# Reading a nanobody interface, substitution by substitution

The starting design was a 116-residue nanobody seated against a helix and nearby loops of an HNH domain-containing protein from Oxalobacteraceae. Each effect described here rests on how a structure prediction model scored the interface, so structures and outcomes alike were computed, not measured.

Target sequence: MPNTLKRFRASAFLRQHGRCIYCDKPMWLSGLVLFADEQNLTVKQARHRQCTAEHLCARKNGGNDTSANIAAACLFCNLRRHQRKAELTPEQFRVHVRTRMARGRWHL

Starting nanobody: QLQLVESGGGLVQAGGSMRLSCAASGTFSILVAGWHRQAPGKQRELVAKIDDEETEYDDSVKGRFTISRDNTKNTVYLQMNSLKVEDTAVYYCAAIFDGPILESYWGQGTQVTVSS

Modelled complex:
């Protein structure tokens, strides 16, 4: 990860109290195994909670690596948002995620 | 052992000024640091943040608060001017260090009370 993205991710992680902007679950920057133990998760489940540099506007849609375009999101939410045919706005995706979580149908 | 120790809180009249300090123990450089506050009955919120080249402020404190750091003392400061009653909160220092462990470290909090 480029040093500027590492800084922007750390900044977003701090701003967000270590929680994903979409699902609001705790994330980890390092220490997967310790995090899994602390959260009572399998290693596979905890891998989904890795903190990523979340592009609010995706690179494929013209987004860049600036402080304003970088938030912190867990790996699961990041991949699911950016695998969609049409990109949802961050707010639209947050509503989507929270709706699915309310039904127990998000993190596996 | 990394620790953050806040100081400088207390009671101040509205319109007054106060400076908070946050001293970090240890040998690793600060990657990013910030001040958060929690007013009674409210969620903890970011007030100000600083890294190598950028500062960020909550809209409610822009023009009144200044975050700075002294790398020789591994210390972060929050200068608070033109204080308002709504600035009353417990203020927490937080940092992530550029070391082998990338986790948030938090101080114990310092009370700031602004009276009319």
């Amino acid at each position: 990860m480029p040093n500027t993205l590492k800084r922007f991710r750390a900044s977003a992680f701090l701003r967000q109290h270590g929680r994903c902007i979409y699902c609001d679950k705790p994330m980890w920057l390092s220490g997967l195994v310790l995090f899994a133990d602390e959260q009572n998760l399998t290693v596979k489940q905890a891998r989904h909670r890795q903190c990523t540099a979340e592009h609010l506007c995706a690179r494929k849609n013209g987004g860049n690596d600036t402080s304003a375009n970088i938030a912190a999101a867990c790996l699961f939410c990041n991949l699911r948002r950016h695998q969609r045919k049409a990109e949802l706005t961050p707010e639209q995706f947050r509503v989507h995620v929270r709706t699915r979580m309310a039904r127990g149908r998000w993190h596996l | 052992q990394l620790q953050l120790v806040e100081s400088g809180g207390g009671l101040v009249q509205a319109g007054g000024s106060m400076r908070l300090s946050c001293a970090a123990s240890g040998t690793f450089s600060i990657l990013v640091a910030g001040w958060h506050r929690q007013a009674p009955g409210k969620q903890r919120e970011l007030v100000a943040k600083i890294d190598d080249e950028e500062t960020e402020y909550d809209d409610s404190v822009k023009g009144r608060f200044t975050i700075s750091r002294d790398n020789t003392k591994n210390t972060v400061y929050l200068q608070m001017n033109s204080l308002k009653v709504e600035d009353t909160a417990v203020y927490y220092c937080a940092a992530i260090f550029d070391g082998p462990i990338l986790e948030s470290y938090w101080g114990q909090g310092t009370q700031v009370t602004v009276s009319s």

Numbering is sequential along each chain rather than by an antibody scheme, and residues belong to the nanobody unless marked as the target's.

The binding loops CDR1 and CDR3 covered the helix's nonpolar face, target Ala10, Phe13 and Leu14, with Leu31, Val32, Ala94 and Ile96. Around this patch, Asp51, Glu56 and Asp98 formed salt bridges with target Arg7, Arg15 and Lys6, respectively. Framework residues His36, Arg44 and Trp106 gathered around target His17.

## Leu102Thr

Leu102Thr, in CDR3, was predicted to strengthen binding and became the running best. Leucine had rested against target Lys6 and Leu29. The smaller, more polar threonine gave up that packing but kept the backbone hydrogen bond to target Ser30, while Lys49 gained contact with target Leu14. These exchanges did not clearly explain the improvement.

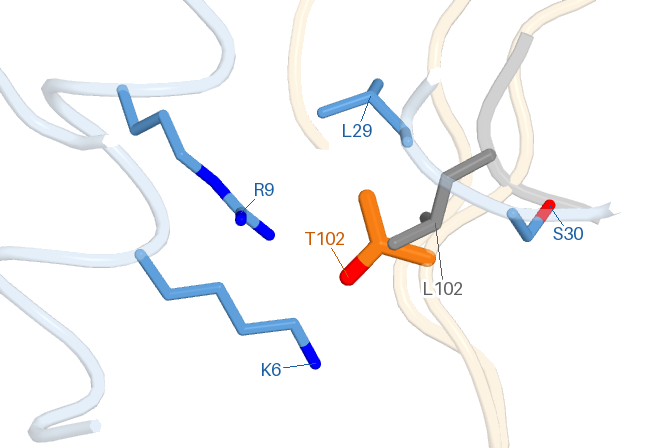
Leu102Thr beside target Lys6, Arg9, Leu29 and Ser30, with the old side chain gray, the new one orange and target residues blue. Throughout, dashed lines are the polar contacts of just the one model drawn; the description keeps to bonds found in a majority of the models.

## Gly34Ile and Ala94Leu

Gly34Ile in CDR1, with Ala94Leu in CDR3, was strongly disfavored by the calculation. Ala94 had packed against target Leu14, which Gly34 only grazed. The mutant could not be placed reliably, perhaps because these small residues had left room for the target's leucine that larger ones filled.

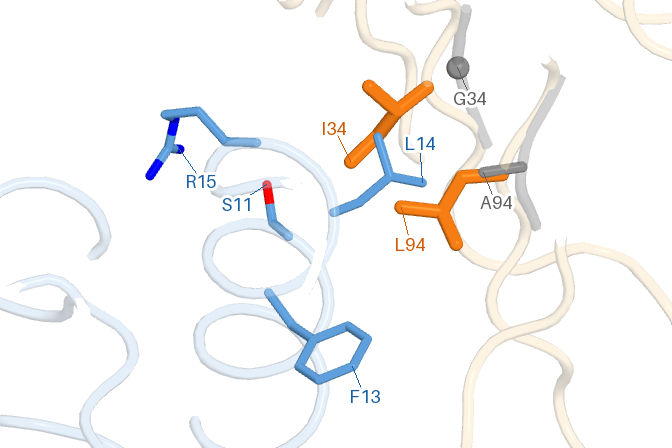
Gly34Ile and Ala94Leu overlaid on the earlier pose, near target Phe13 and Leu14.

## Glu56Trp and Ile96Leu

Predicted affinity was far lower with Glu56Trp in CDR2 and Ile96Leu in CDR3. Glu56 had paired with target Arg15, and Ile96 had lain against target Ala10, Phe13 and Leu29. Tryptophan cannot form that salt bridge, and leucine branches differently from isoleucine. Either change might explain why no dependable arrangement emerged.

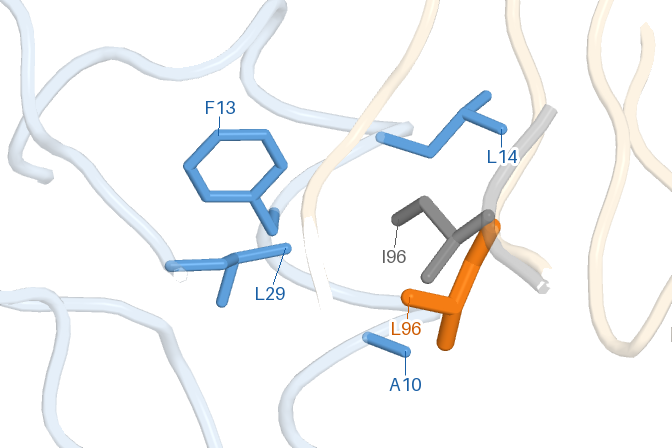
Ile96Leu on the earlier pose, among target Ala10, Phe13, Leu14 and Leu29.

## Glu56Tyr and Ser104Met

The mutant combining Glu56Tyr with Ser104Met in CDR3 was far inferior by the score. Tyrosine removed the negative charge facing target Arg15, while methionine added length where serine had just brushed target Phe13 and Leu29. Its placement was uncertain, and the effects of charge and bulk could not be separated.

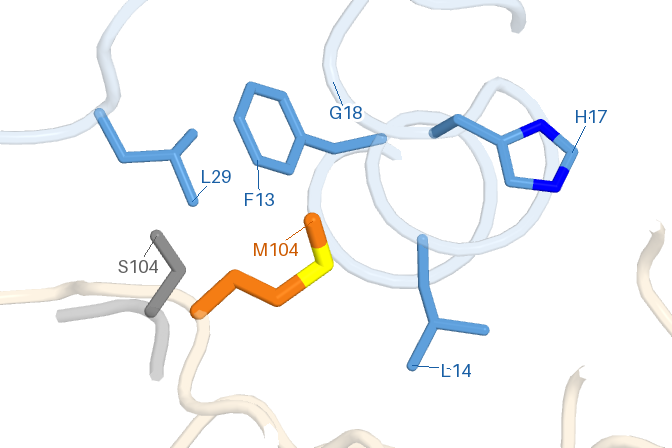
Ser104Met with target Phe13, Leu14, His17 and Leu29.

## Ile96Phe and Ser104Tyr

Together, Ile96Phe and Ser104Tyr were expected to reduce affinity sharply. Both original residues had faced target Phe13 and Leu29, the serine only loosely. Aromatic rings can suit such a nonpolar surface, but here they may have crowded it, and no convincing complex was modelled.

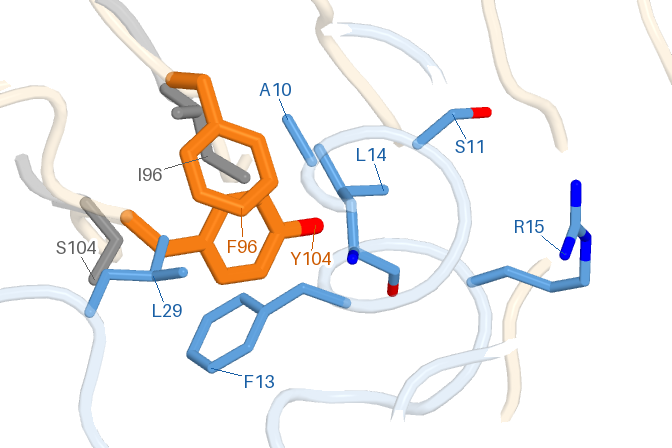
Ile96Phe and Ser104Tyr superimposed on the earlier pose, by target Ala10, Phe13 and Leu29.

## Thr102Ile and Ser104Tyr

The calculation heavily disfavored Thr102Ile paired with Ser104Tyr. Thr102 had bonded to target Ser30 through its backbone, which isoleucine could in principle also do. Suspicion therefore fell on the bulky tyrosine near target Phe13, although it was never tested alone and the new contacts were unresolved.

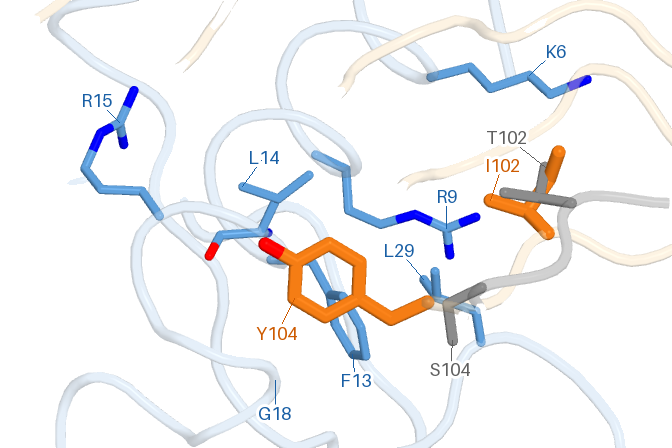
Thr102Ile and Ser104Tyr on the earlier pose, near target Lys6, Phe13 and Leu29.

## Gly34Pro and Ser104Glu

Gly34Pro with Ser104Glu was predicted to weaken binding greatly. The small original residues had skimmed target Leu14 and Phe13, respectively, and the mutant had no trustworthy position. Proline may have strained the backbone, or glutamate may have brought a charge too close to a nonpolar surface.

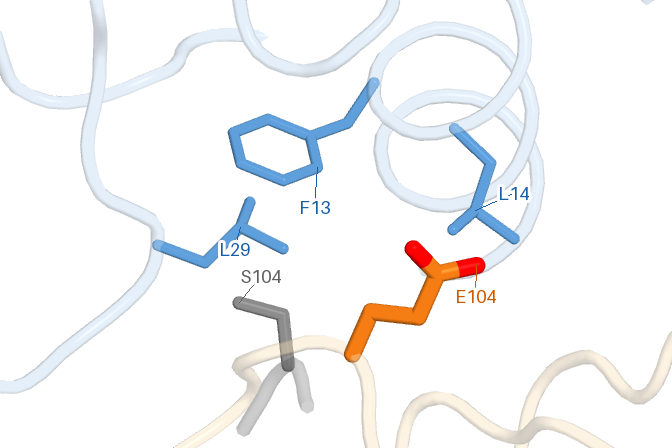
Ser104Glu beside target Phe13, Leu14 and Leu29.

## Ile101Pro

Alone, the CDR3 substitution Ile101Pro gave much lower predicted affinity. Isoleucine had leaned on target Ser30, but the proline mutant could not be positioned with confidence. Proline restricts the backbone and may have suited the loop poorly in this particular sequence; the contacts did not settle the cause.

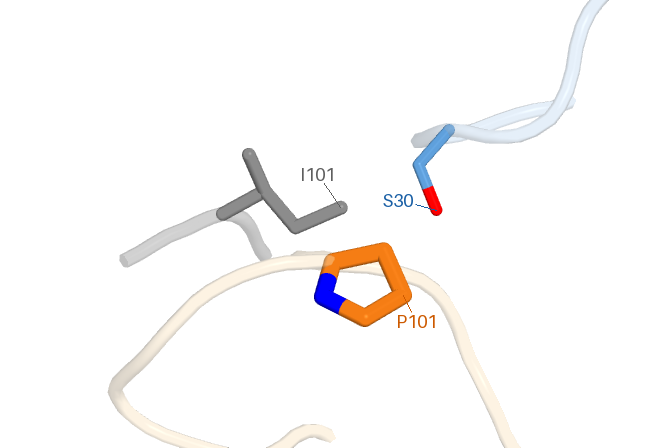
Ile101Pro overlaid on the earlier pose, next to target Ser30.

## Leu31Pro

Leu31Pro, in CDR1, was markedly inferior by the score. Leucine had covered target Arg7 and Ala10, and no reliable fit remained without it. Proline has less reach and lacks a backbone amide hydrogen, so lost packing and an altered loop shape were both plausible causes.

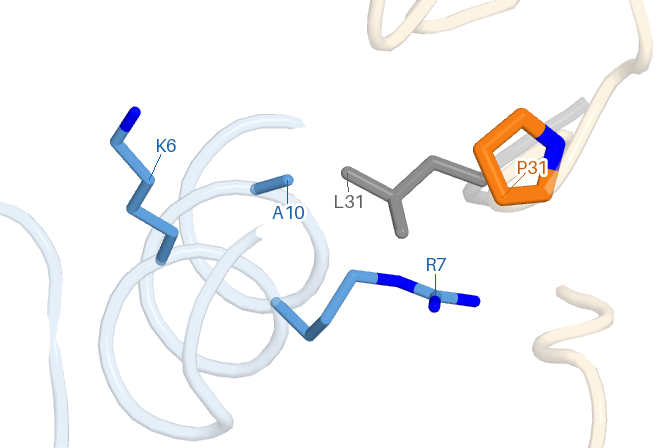
Leu31Pro with target Lys6, Arg7 and Ala10.

## Gly34Ala and Glu56Arg

Combining Gly34Ala and Glu56Arg was expected to reduce affinity severely. Alanine added a methyl group near target Leu14, while arginine put a positive charge where glutamate had attracted target Arg15. Repulsion was a reasonable inference, but with the complex unresolved, crowding by alanine remained possible.

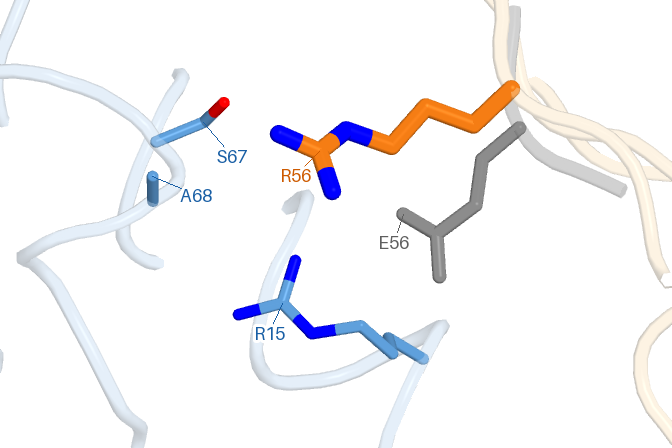
Glu56Arg near target Arg15, Ser67 and Ala68.

## Ala94Met and Ile96Phe

Ala94Met plus Ile96Phe was strongly disfavored by the calculation. Alanine had met target Leu14, and isoleucine target Ala10, Phe13 and Leu29. Both replacements were nonpolar yet gave no credible bound arrangement, suggesting that size and shape mattered here as well as hydrophobicity.

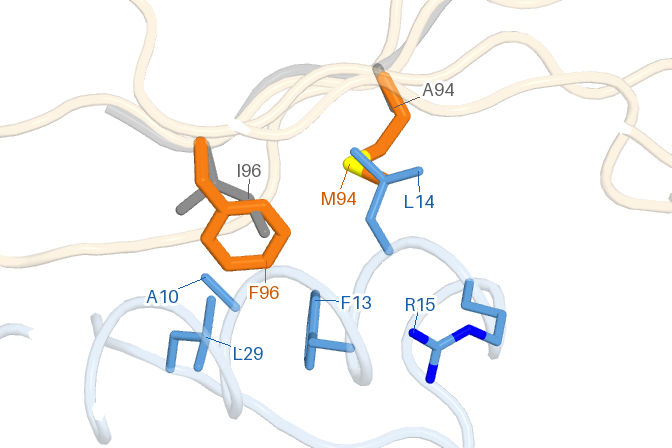
Ala94Met and Ile96Phe on the earlier pose, facing target Ala10, Phe13 and Leu14.

## Leu31Val and Val32Leu

Predicted affinity fell steeply with Leu31Val and Val32Leu. Leu31 had reached target Arg7 and Ala10, while Val32 sat against target Ala10, Ser11 and Leu14. The swap preserved CDR1's composition but left the binding geometry uncertain. One side chain may have become too short, or the other too long.

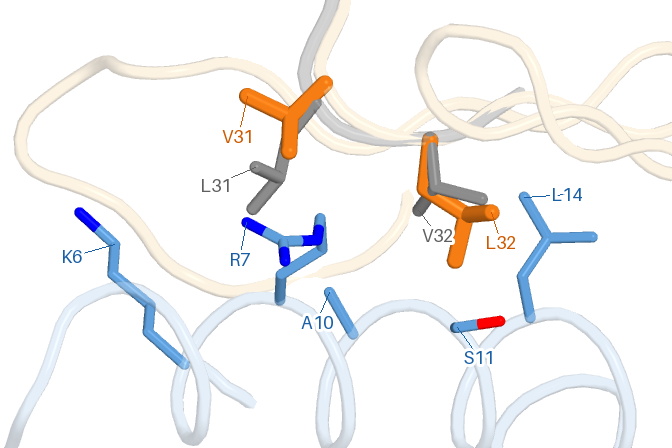
Leu31Val and Val32Leu laid onto the earlier pose, along target Arg7, Ala10, Ser11 and Leu14.

## Ala33Ile and Thr102Ala

Ala33Ile in CDR1, together with Thr102Ala, was predicted to weaken binding substantially. Ala33 had scarcely reached target Leu14, and Thr102's bond to target Ser30 used the backbone. These contacts did not explain why enlarging one residue and trimming the other left no well-defined complex.

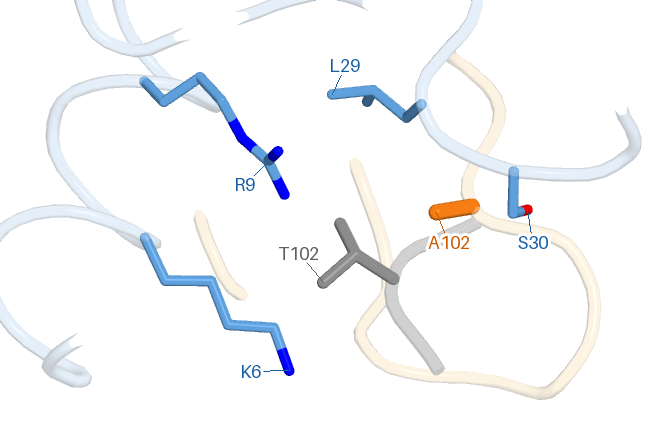
Thr102Ala beside target Lys6, Arg9, Leu29 and Ser30.

## Ile96Val and Thr102Gln

By the score, Ile96Val with Thr102Gln was inferior to the running best. Valine kept contact with target Ala10 and Leu29 but traded target Phe13 for Leu14. Glutamine retained the bond to target Ser30 and added hydrogen bonds to target Arg9 and the backbone of target Lys6.

Elsewhere, Leu31 lost its packing against target Ala10, as did His36 and Lys49 against target Leu14. The added hydrogen bonds apparently did not compensate for a looser fit on the helix.

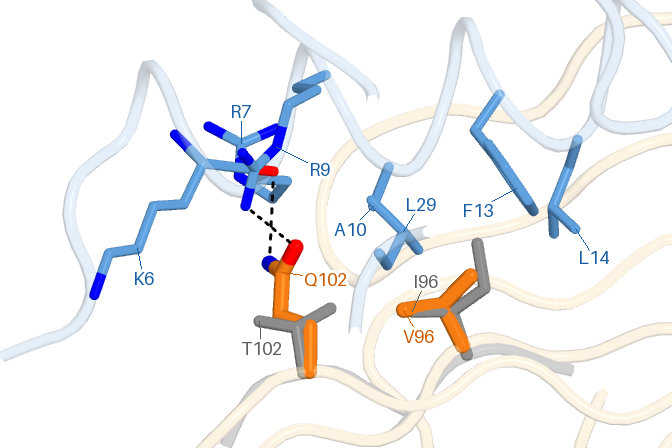
Ile96Val and Thr102Gln with target Lys6, Arg9, Ala10, Phe13, Leu14 and Leu29.

## Val32Phe and Gly99Glu

Val32Phe and the CDR3 substitution Gly99Glu were expected to reduce affinity greatly. Valine had fitted against target Ala10, Ser11 and Leu14, whereas glycine had no consistent target contact. The mutant's position was unclear: the ring may have been too large, or the loop may have needed glycine's flexibility.

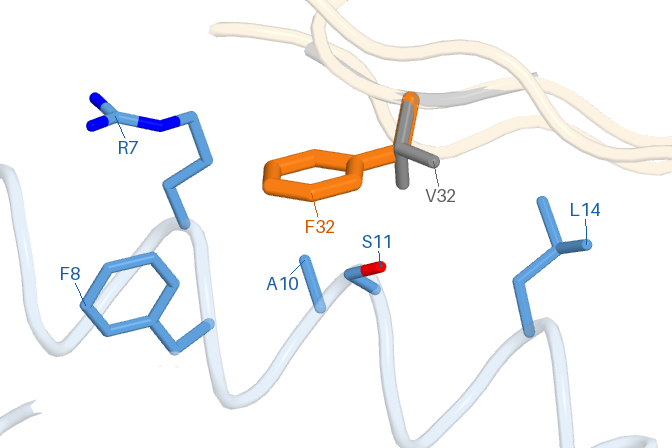
Val32Phe on the earlier pose, against target Ala10, Ser11 and Leu14.

## Asp52Gly and Ile101Thr

Asp52Gly in CDR2, with Ile101Thr, was favored by the calculation, and both joined Thr102 in the running best. Asp52 had made no lasting target contact, and glycine only brushed target Arg7. Threonine touched target Ser30 more lightly than isoleucine had, and Leu31 lost its packing against target Ala10. The contacts did not account for the gain, and neither substitution could be credited alone.

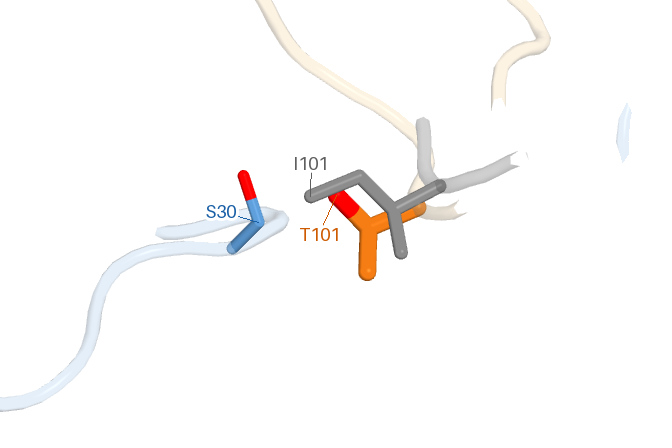
Ile101Thr next to target Ser30.

## Thr101Pro and Glu103Ile

Predicted affinity was higher with Thr101Pro and Glu103Ile, both in CDR3, and the pair was carried forward. Proline packed against target Ser30, which threonine had only grazed, while position 103 remained in marginal contact with it. Thr102 gained packing against target Leu29, and Trp106 against target Gly18, suggesting a better-seated loop.

Proline at 101 had been strongly disfavored alongside Asp52 and Glu103. Its acceptance alongside Gly52 and Ile103 suggested that its effect depended on the surrounding sequence.

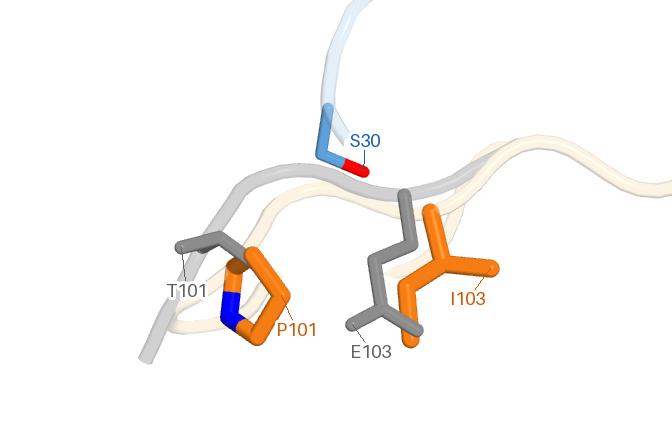
Thr101Pro and Glu103Ile beside target Ser30.

## Ile103Tyr

Ile103Tyr was far inferior to the running best by the score. Isoleucine had made only glancing contact with target Ser30, so lost packing hardly explained why the mutant could not be placed reliably. The larger ring may have disturbed the seating of CDR3.

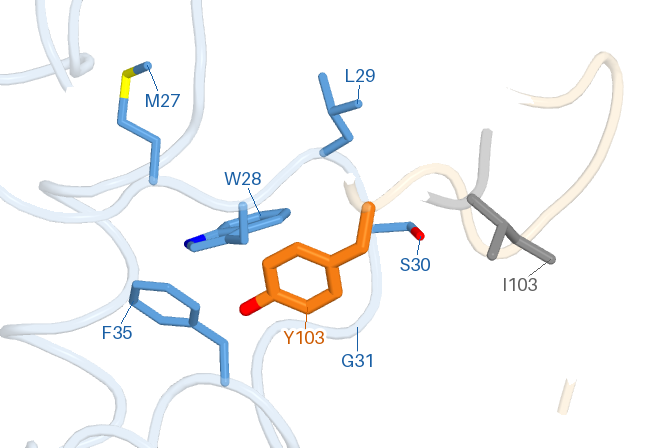
Ile103Tyr overlaid on the earlier pose, near target Trp28, Leu29, Ser30 and Phe35.

## The resulting design and the target's preferences

The best design overall differed from the start by Asp52Gly, Ile101Pro, Leu102Thr and Glu103Ile. It was far superior to the start by the score, and its interface was predicted with moderate confidence.

Final nanobody: QLQLVESGGGLVQAGGSMRLSCAASGTFSILVAGWHRQAPGKQRELVAKIDGEETEYDDSVKGRFTISRDNTKNTVYLQMNSLKVEDTAVYYCAAIFDGPPTISYWGQGTQVTVSS

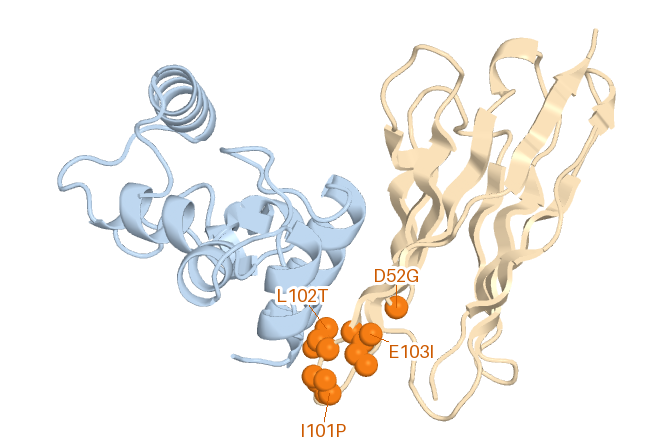
The whole final complex, with the target pale blue, the nanobody pale orange and side chains that differ from the start as orange spheres.

The predictions favored closely fitted nonpolar side chains over target Ala10, Phe13 and Leu14: Leu31, Val32 and Ile96, with small residues at 33, 34, 94 and 104. Around them, acidic Asp51 and Glu56 paired with target Arg7 and Arg15, Lys49 hydrogen-bonded to target Ser11, and His36, Arg44 and Trp106 surrounded target His17. Of these outer residues, only Glu56 was varied. At target Leu29 and Ser30, the favored arrangement combined Pro101 packing with Thr102's packing and backbone hydrogen bond, in a design also carrying Gly52 and Ile103.

The predictions argued against proline at 31 and tyrosine at 103, each tested alone, and against proline at 101 without its accompanying changes. On the less direct evidence of paired substitutions, they also favored keeping the negative charge at 56 and avoiding extra bulk against the target helix.